User: A phenylalanine sits amid the helical site on this target, a DUF6694 family lipoprotein from Alcanivorax. What does that site want from a 65-residue minibinder?

Target: MKGCVRLLFMMVALWLAGCAGPRIDGTSEESLLQTIDQVRASLPEDLHSQFNEALMLVAFSQIGQEYVAATSPEELAAAAEQVRSGLDSLSANQILRQARAIRAREQKMKSRESHRETP

Starting binder: MNIIQKFNFLMGLAAKAVEAKENGDKKALREVKYDAIRFYEELIEEDNEDDETILEQIEKLIETI

In silico complex, binder last:
């Protein structure tokens, strides 16, 4: 059942949605792992290392530090779901942008704690 | 080990720590701590620039255990 009309419709739909590039599918662990590879591959190779670090920064920002303090399987399972949900639907550029924002917020907090902003 | 395998390994260590805490198994918790320290040391030796966040999270796990 491979009609030319179905193929053409699929190609047009991909063009309209594909302008944003591939996105993370966080609806399952398997789809998450597969689409992470696809999303990373959408970047030039010289950005793959930066993407890997950005991905980790964004992933852990979804759950904060509470996953290390978890005392029950339910708490840890909730943290894992938050990671998948928070990554879901993100493109490579969105992940890079979010990581940049997280780093900027962390630098602001460090500057305020040091009080070096007051001459 | 790729970055996803590192993430999964760390989450596996966290799961073992949760189980040990729930069971009151101090020996198992010490074993998780040693495994986390070994993992940390292996990543430091590998010296990949994209491991910064993973290394920080291993440190936090070790400190919590």
């Amino acid at each position: 059942m491979k009609g030319c009309v179905r193929l053409l419709f699929m190609m047009v739909a991909l063009w309209l949605a594909g302008c944003a590039g591939p996105r993370i599918d966080g609806t399952s662990e398997e789809s998450l792992l597969q689409t992470i590879d696809q999303v990373r591959a959408s970047l030039p190779e010289d950005l793959h290392s930066q993407f890997n670090e950005a991905l980790m920064l964004v992933a852990f920002s979804q759950i904060g530090q509470e996953y290390v303090a978890a005392t029950s399987p339910e708490e840890l399972a909730a943290a894992a779901e938050q990671v998948r949900s928070g990554l879901d639907s993100l493109s490579a550029n969105q992940i890079l942008r979010q990581a940049r924002a997280i780093r900027a917020r962390e630098q602001k907090m460090k500057s305020r704690e040091s009080h070096r902003e007051t001459p | 080990m790729n970055i996803i395998q590192k993430f999964n390994f760390l989450m596996g260590l966290a799961a073992k720590a949760v189980e040990a805490k729930e069971n009151g198994d101090k020996k198992a918790l010490r074993e998780v701590k040693y495994d986390a320290i070994r993992f940390y040391e292996e990543l430091i030796e590998e010296d990949n620039e994209d491991d910064e966040t993973i290394l920080e999270q291993i440190e936090k796990l070790i400190e919590t255990i």

Advisor: The binder's first and third helices both rest on that residue, target Phe60. All structures and outcomes here are computed rather than measured, so real binding may differ. Each trial alters the incumbent, the best design so far.

User: Binder Ile4 touches target Leu33 and Ile36; binder Thr53 hydrogen-bonds to target Glu53 and touches Met56, Leu57 and Phe60. True or false: Ile4Leu with Thr53Ile would favor binding over the starting design.

Advisor: False; the pair is predicted to disfavor binding. Both positions keep their nonpolar partners, but the hydrogen bonds to target Glu53 vanish. Losing threonine's hydroxyl may be responsible, though neither change is isolated.

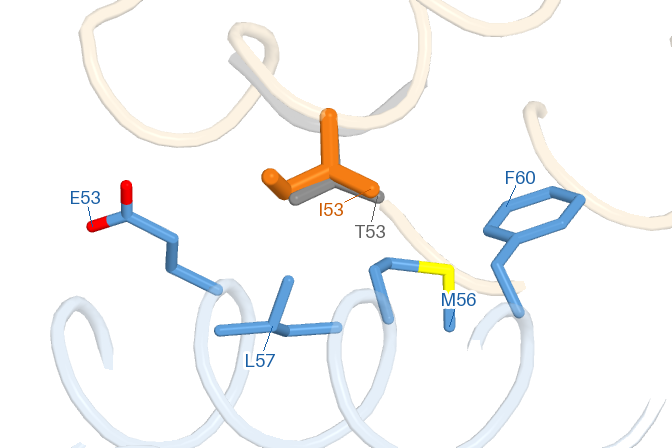
Thr53Ile beside target Glu53, Met56, Leu57 and Phe60, with the old side chain gray, the new one orange and target residues blue. The close-ups each come from a single predicted structure, whose polar contacts are dashed; the text follows the consensus of the predictions, so the two can differ.

User: Binder Thr64 rests against target Val68. Predict the consequence of Thr64Ser for target engagement.

Advisor: Probably no change, so the starting design stays. Serine only grazes Val68, suggesting that threonine's methyl group contributes little.

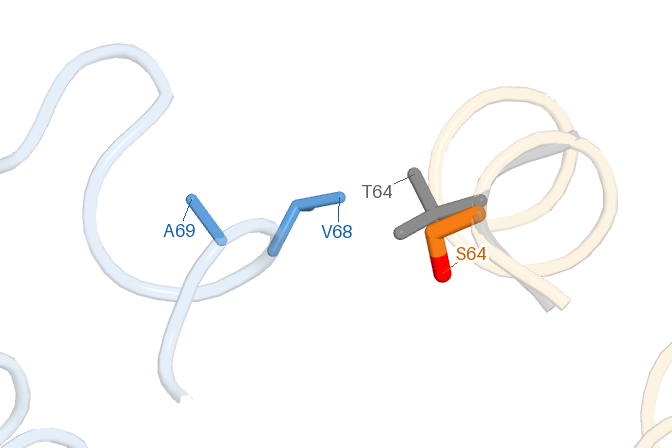
Thr64Ser near target Val68 and Ala69.

User: Binder Asn48, in a loop, has no consistent target contact. Assess whether Asn48Pro damages binding.

Advisor: It does; predicted binding suffers badly, and the binder cannot be placed reliably. Contacts don't explain this, but proline's rigid backbone might distort the loop leading into the third helix.

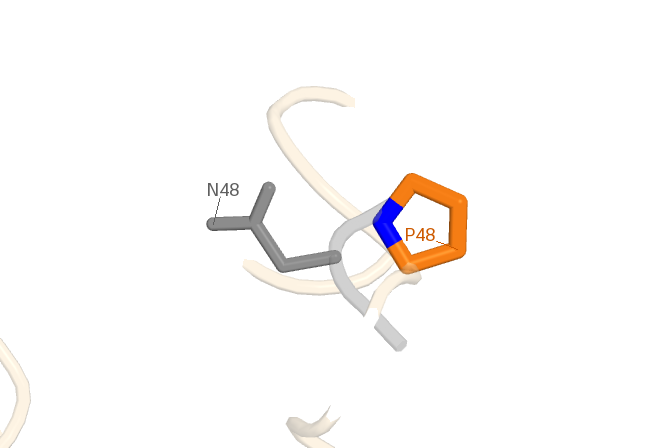
Asn48Pro laid onto the incumbent's pose, with no target residue close enough to draw.

User: Binder Ile4 contacts target Leu33 and Ile36, while binder Lys21 brushes target Val68 and Ala70. Is Ile4Met with Lys21Arg an improvement over the incumbent?

Advisor: Yes, a large predicted improvement, and both changes carry forward. Methionine keeps those partners and reaches target Leu55, while arginine's contacts remain marginal. A flexible, unbranched chain may fit this hydrophobic patch better, though either change could contribute.

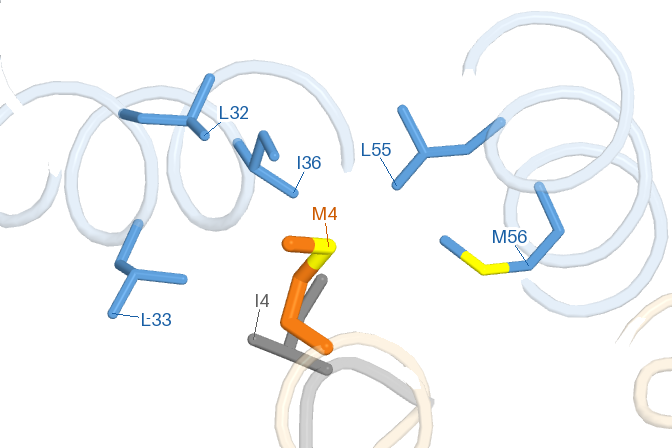
Ile4Met among target Leu33, Ile36 and Leu55.

User: Binder Arg21 skims target Val68 and Ala70, and binder Asp51 skims target Glu53. True or false: Arg21Leu with Asp51His would favor binding.

Advisor: False; they are expected to disfavor it strongly, and no dependable pose emerges. Arginine may offer useful polar contacts, or aspartate may stabilize the start of the third helix.

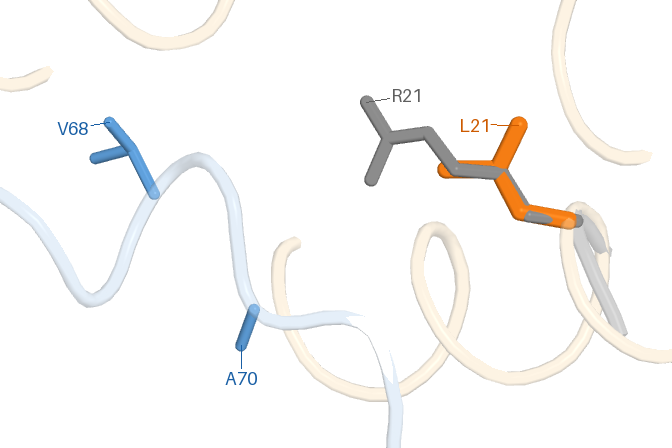
Arg21Leu overlaid on the incumbent's pose, near target Val68 and Ala70.

User: Binder Ile3 lies against target Asn52 and Met56. Predict how Ile3Leu affects engagement.

Advisor: Probably much weaker engagement. Leucine keeps both partners, but contacts shift elsewhere, and binder Ile54 leaves target Phe60. Isoleucine's branching may help seat the helices together.

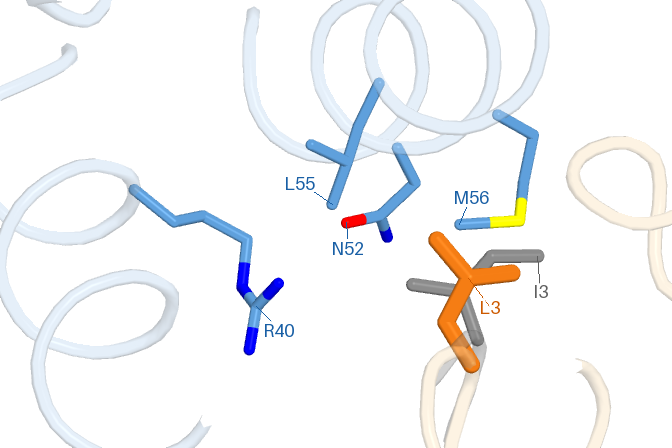
Ile3Leu near target Arg40, Asn52, Leu55 and Met56.

User: Binder Leu10 leans on target Phe60, and binder Arg21 lightly meets target Val68 and Ala70. Assess whether Leu10Ile with Arg21Phe damages binding.

Advisor: It does; modelled binding suffers greatly. Isoleucine gives up Phe60 and scarcely reaches target Tyr67, while the new phenylalanine finds no lasting partner. Poorer coverage of Phe60 is one plausible cause.

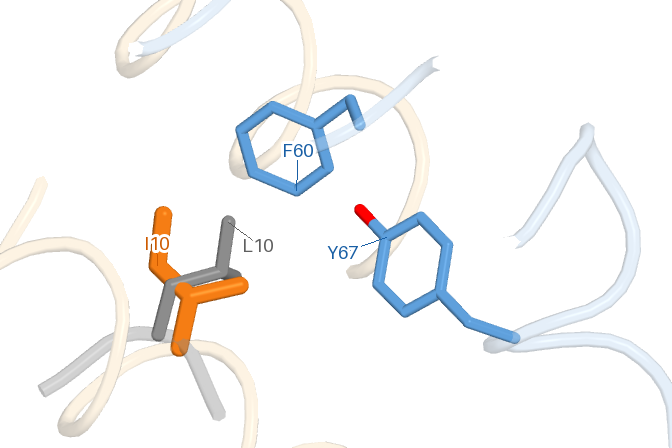
Leu10Ile beside target Phe60 and Tyr67.

User: Binder Gln57 contacts target Phe60 and hydrogen-bonds to Tyr67; binder Lys60 contacts target Val68 and hydrogen-bonds to Gln65. Is Gln57Leu with Lys60Phe an improvement?

Advisor: No, it's a long step backward in the prediction, with no trustworthy placement. Neither new side chain can make those hydrogen bonds, which may matter, as may the ring's bulk.

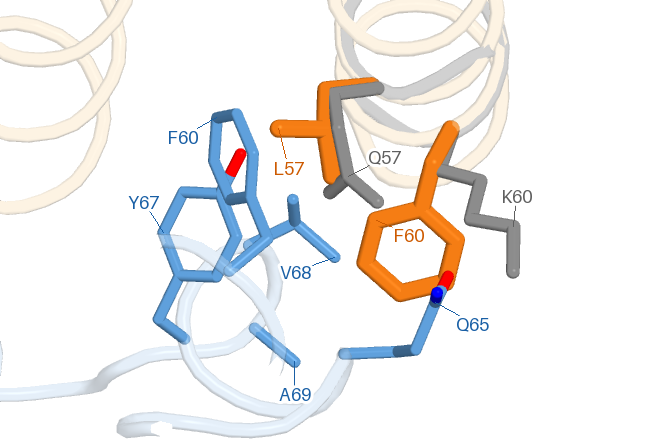
Gln57Leu and Lys60Phe superimposed on the incumbent's pose, near target Phe60, Gln65, Tyr67 and Val68.

User: Binder Met4 touches target Leu33, Ile36 and Leu55, and binder Ala14 touches target Leu76. True or false: Met4Leu with Ala14Trp would favor binding.

Advisor: False; predicted binding falls sharply. Leucine misses Leu55. Tryptophan adds contact with target Tyr67 and Val68, bonding to Tyr67's backbone, but binder Thr64 loses Val68. The large ring may disturb the fit despite its added contacts.

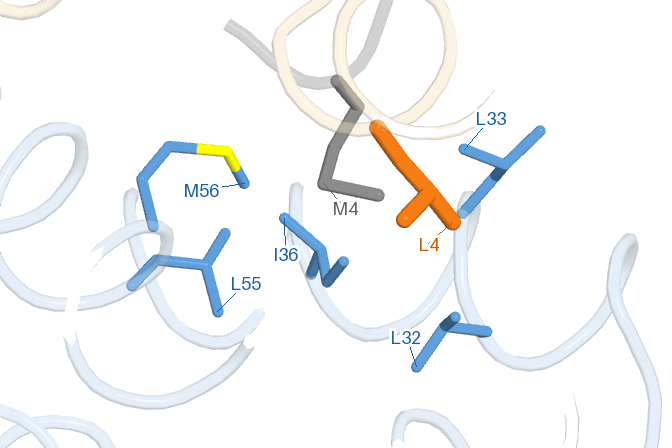
Met4Leu among target Leu33, Ile36 and Leu55.

User: Binder Asn8 hardly reaches target Glu29 and Leu33. Predict the consequence of Asn8Met.

Advisor: Probably far weaker engagement. Methionine settles against both, but binder Thr53 loses its hydrogen bonds to target Glu53. Extra packing on the first helix may come at the third's expense.

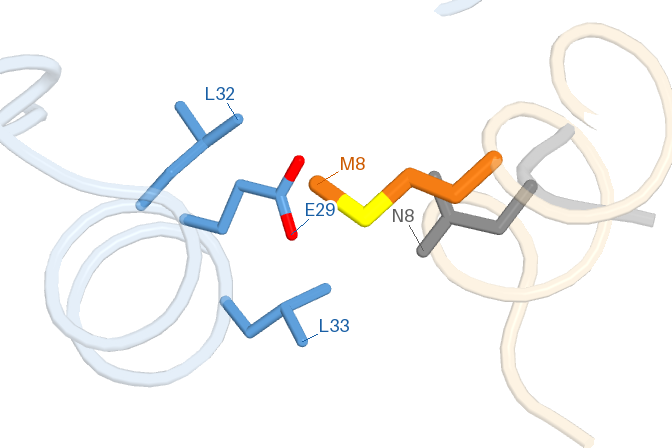
Asn8Met near target Glu29, Leu32 and Leu33.

User: Binder Ile54 sits against target Met56 and Phe60. Assess whether Ile54Phe damages binding.

Advisor: It does; computed binding suffers severely. The partners are unchanged, so contacts don't explain it. An aromatic ring may simply be too bulky here.

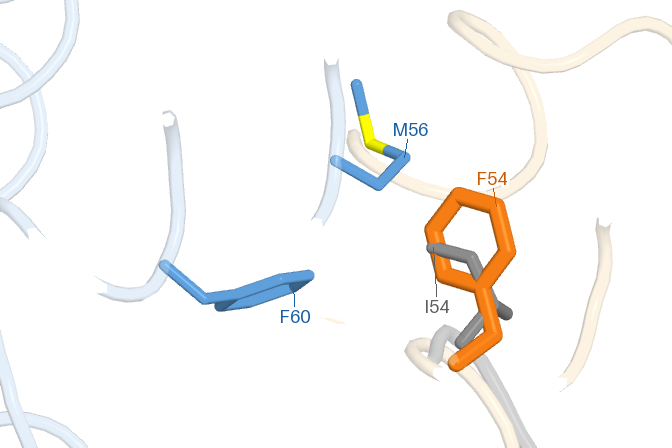
Ile54Phe beside target Met56 and Phe60.

User: Binder Lys60 lies along target Gln65 and Val68, hydrogen-bonding to the former. Is Lys60Leu an improvement over the incumbent?

Advisor: Yes, a predicted improvement, and it becomes the incumbent. Leucine keeps both partners without the hydrogen bond, and binder Thr64 picks up target Ala69. Nonpolar packing apparently matters more here than lysine's charged tip.

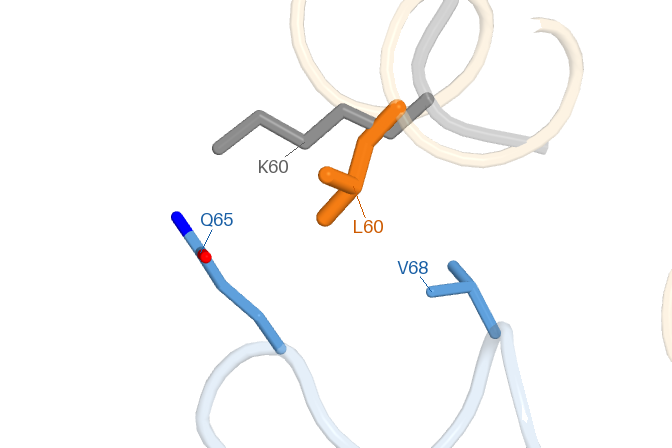
Lys60Leu beside target Gln65 and Val68.

User: Binder Met4 now touches target Leu33 and Ile36, and binder Ala15 grazes target Leu76. True or false: Met4Leu with Ala15Glu would favor binding.

Advisor: False; they are predicted to disfavor it heavily. The pose shifts, moving leucine onto target Asn52 and Met56, while glutamate hydrogen-bonds to target Tyr67. A charge near hydrophobic Leu76 may drive the shift, though leucine could share the blame.

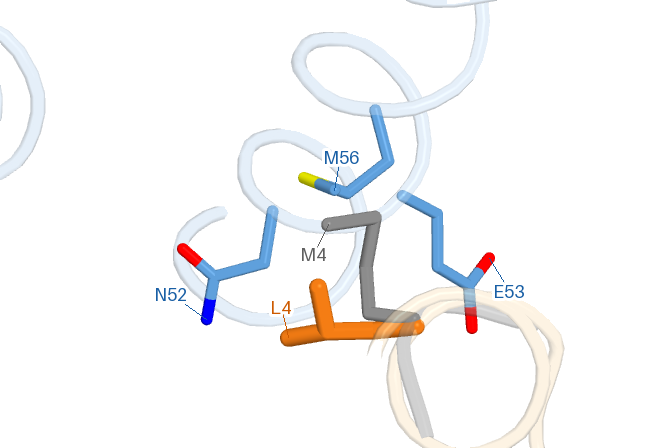
Met4Leu near target Asn52, Glu53 and Met56, with the old binder laid onto the new pose.

User: Binder Arg21 now hydrogen-bonds to the backbone of target Val68 and Ala70, and binder Glu52 sits near like-charged target Glu53. Predict the consequence of Arg21Thr with Glu52Met.

Advisor: Probably much weaker engagement. Threonine makes no sustained contact, and methionine only brushes Glu53. Losing arginine's backbone bonds likely outweighs any relief from charge repulsion.

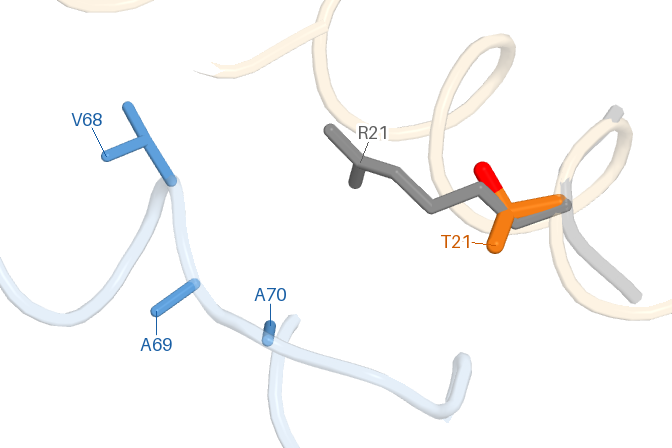
Arg21Thr near target Val68, Ala69 and Ala70.

User: Binder Ala14 meets target Tyr67 and Leu76; binder Val18 meets target Ala70, Ser72, Pro73 and Leu76. Assess whether Ala14Tyr with Val18Asn damages binding.

Advisor: It does; expected binding drops steeply, and the binder's placement becomes uncertain. Tyrosine may crowd a tight space, and polar asparagine may suit its largely nonpolar surroundings poorly.

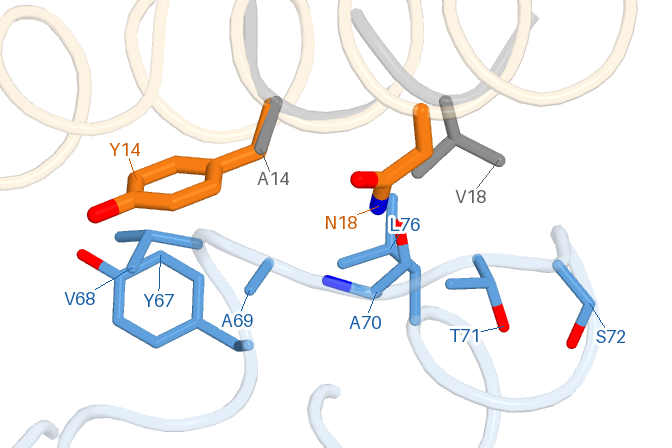
Ala14Tyr and Val18Asn laid onto the incumbent's pose, near target Tyr67, Ala70, Ser72 and Leu76.

User: Binder Phe7 contacts target Met56, Phe60 and Val83, and binder Val18 still meets target Ala70, Ser72, Pro73 and Leu76. Is Phe7Tyr with Val18Ala an improvement?

Advisor: Yes, a predicted improvement, and both are kept. Tyrosine retains Met56 and Phe60 but loses Val83; alanine lies along the target's loop at Ala70, Thr71 and Ser72. Binder Met11, Ala15 and Glu19 gain target Ala80, Leu76 and Pro73, respectively. The smaller residue may let the helix settle closer, though neither change is tested alone.

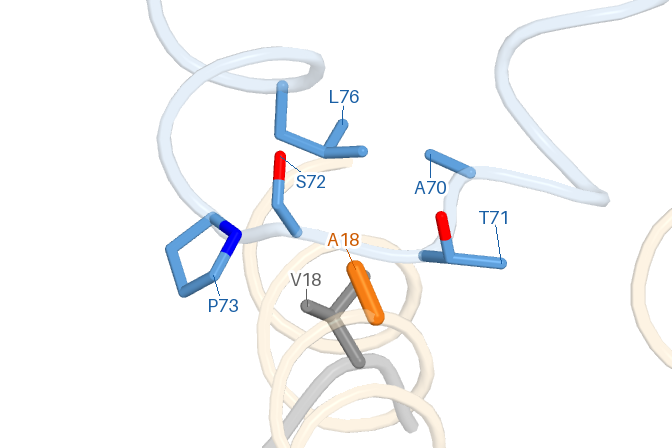
Val18Ala beside target Ala70, Thr71, Ser72, Pro73 and Leu76.

User: Binder Ile3 touches target Asn52 and Met56; binder Gln57 touches target Phe60 and hydrogen-bonds to Tyr67. True or false: Ile3His with Gln57Leu would favor binding.

Advisor: False; predicted binding is far poorer, without a reliable pose. Histidine may pack badly against Met56, and leucine cannot supply the bond to Tyr67. Either could be responsible.

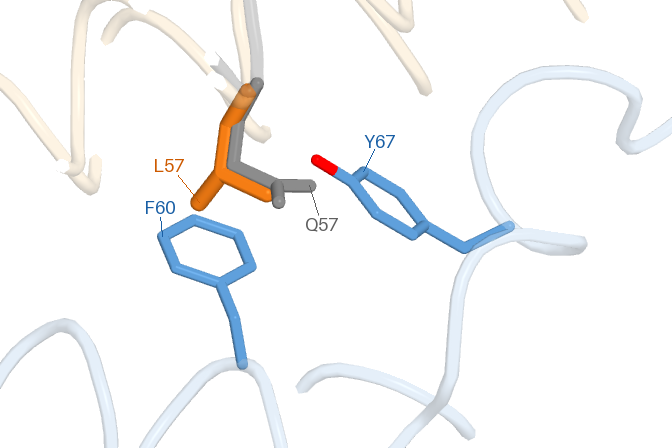
Gln57Leu overlaid on the incumbent's pose, near target Phe60 and Tyr67.

User: Which design comes out best overall?

Advisor: The one carrying Ile4Met, Phe7Tyr, Val18Ala, Lys21Arg and Lys60Leu. It is predicted to bind far better than the start, with a confidently modelled interface.

Final binder: MNIMQKYNFLMGLAAKAAEARENGDKKALREVKYDAIRFYEELIEEDNEDDETILEQIELLIETI

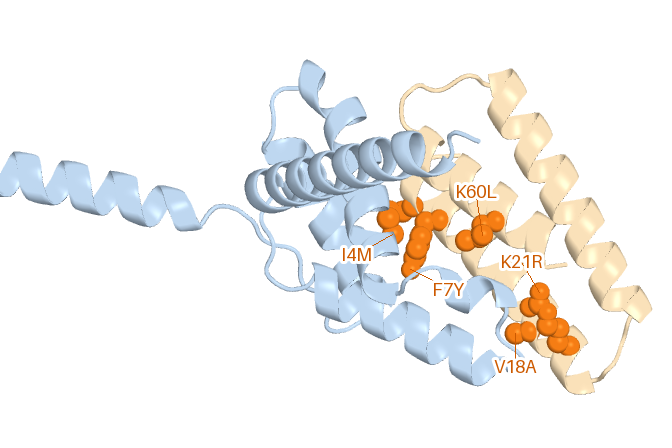
The final complex, with the target pale blue, the binder pale orange and side chains that differ from the start as orange spheres.

User: So what does this target want from a binder?

Advisor: The predictions favor closely fitted hydrophobic cover over target Met56 and Phe60, supplied by binder Ile3, Tyr7, Leu10 and Ile54, with binder Met4 on target Leu33 and Ile36. They also favor binder Leu60 against target Gln65 and Val68, and small residues at binder positions 14, 15 and 18.

Hydrogen bonds appear worth preserving from binder Asp50 to target Asn52, binder Thr53 to target Glu53, binder Gln57 to target Tyr67, and binder Arg21 to the target's backbone. Asp50 is never varied, however, and the others change only in pairs.

In the binder, single changes argue against leucine at 3, methionine at 8, proline at 48 and phenylalanine at 54. Paired changes more tentatively discourage leucine at 4 or 57, large rings at 14, glutamate at 15 and replacing Arg21. Overall, the predictions favor keeping both helices seated over adding contacts at any one spot.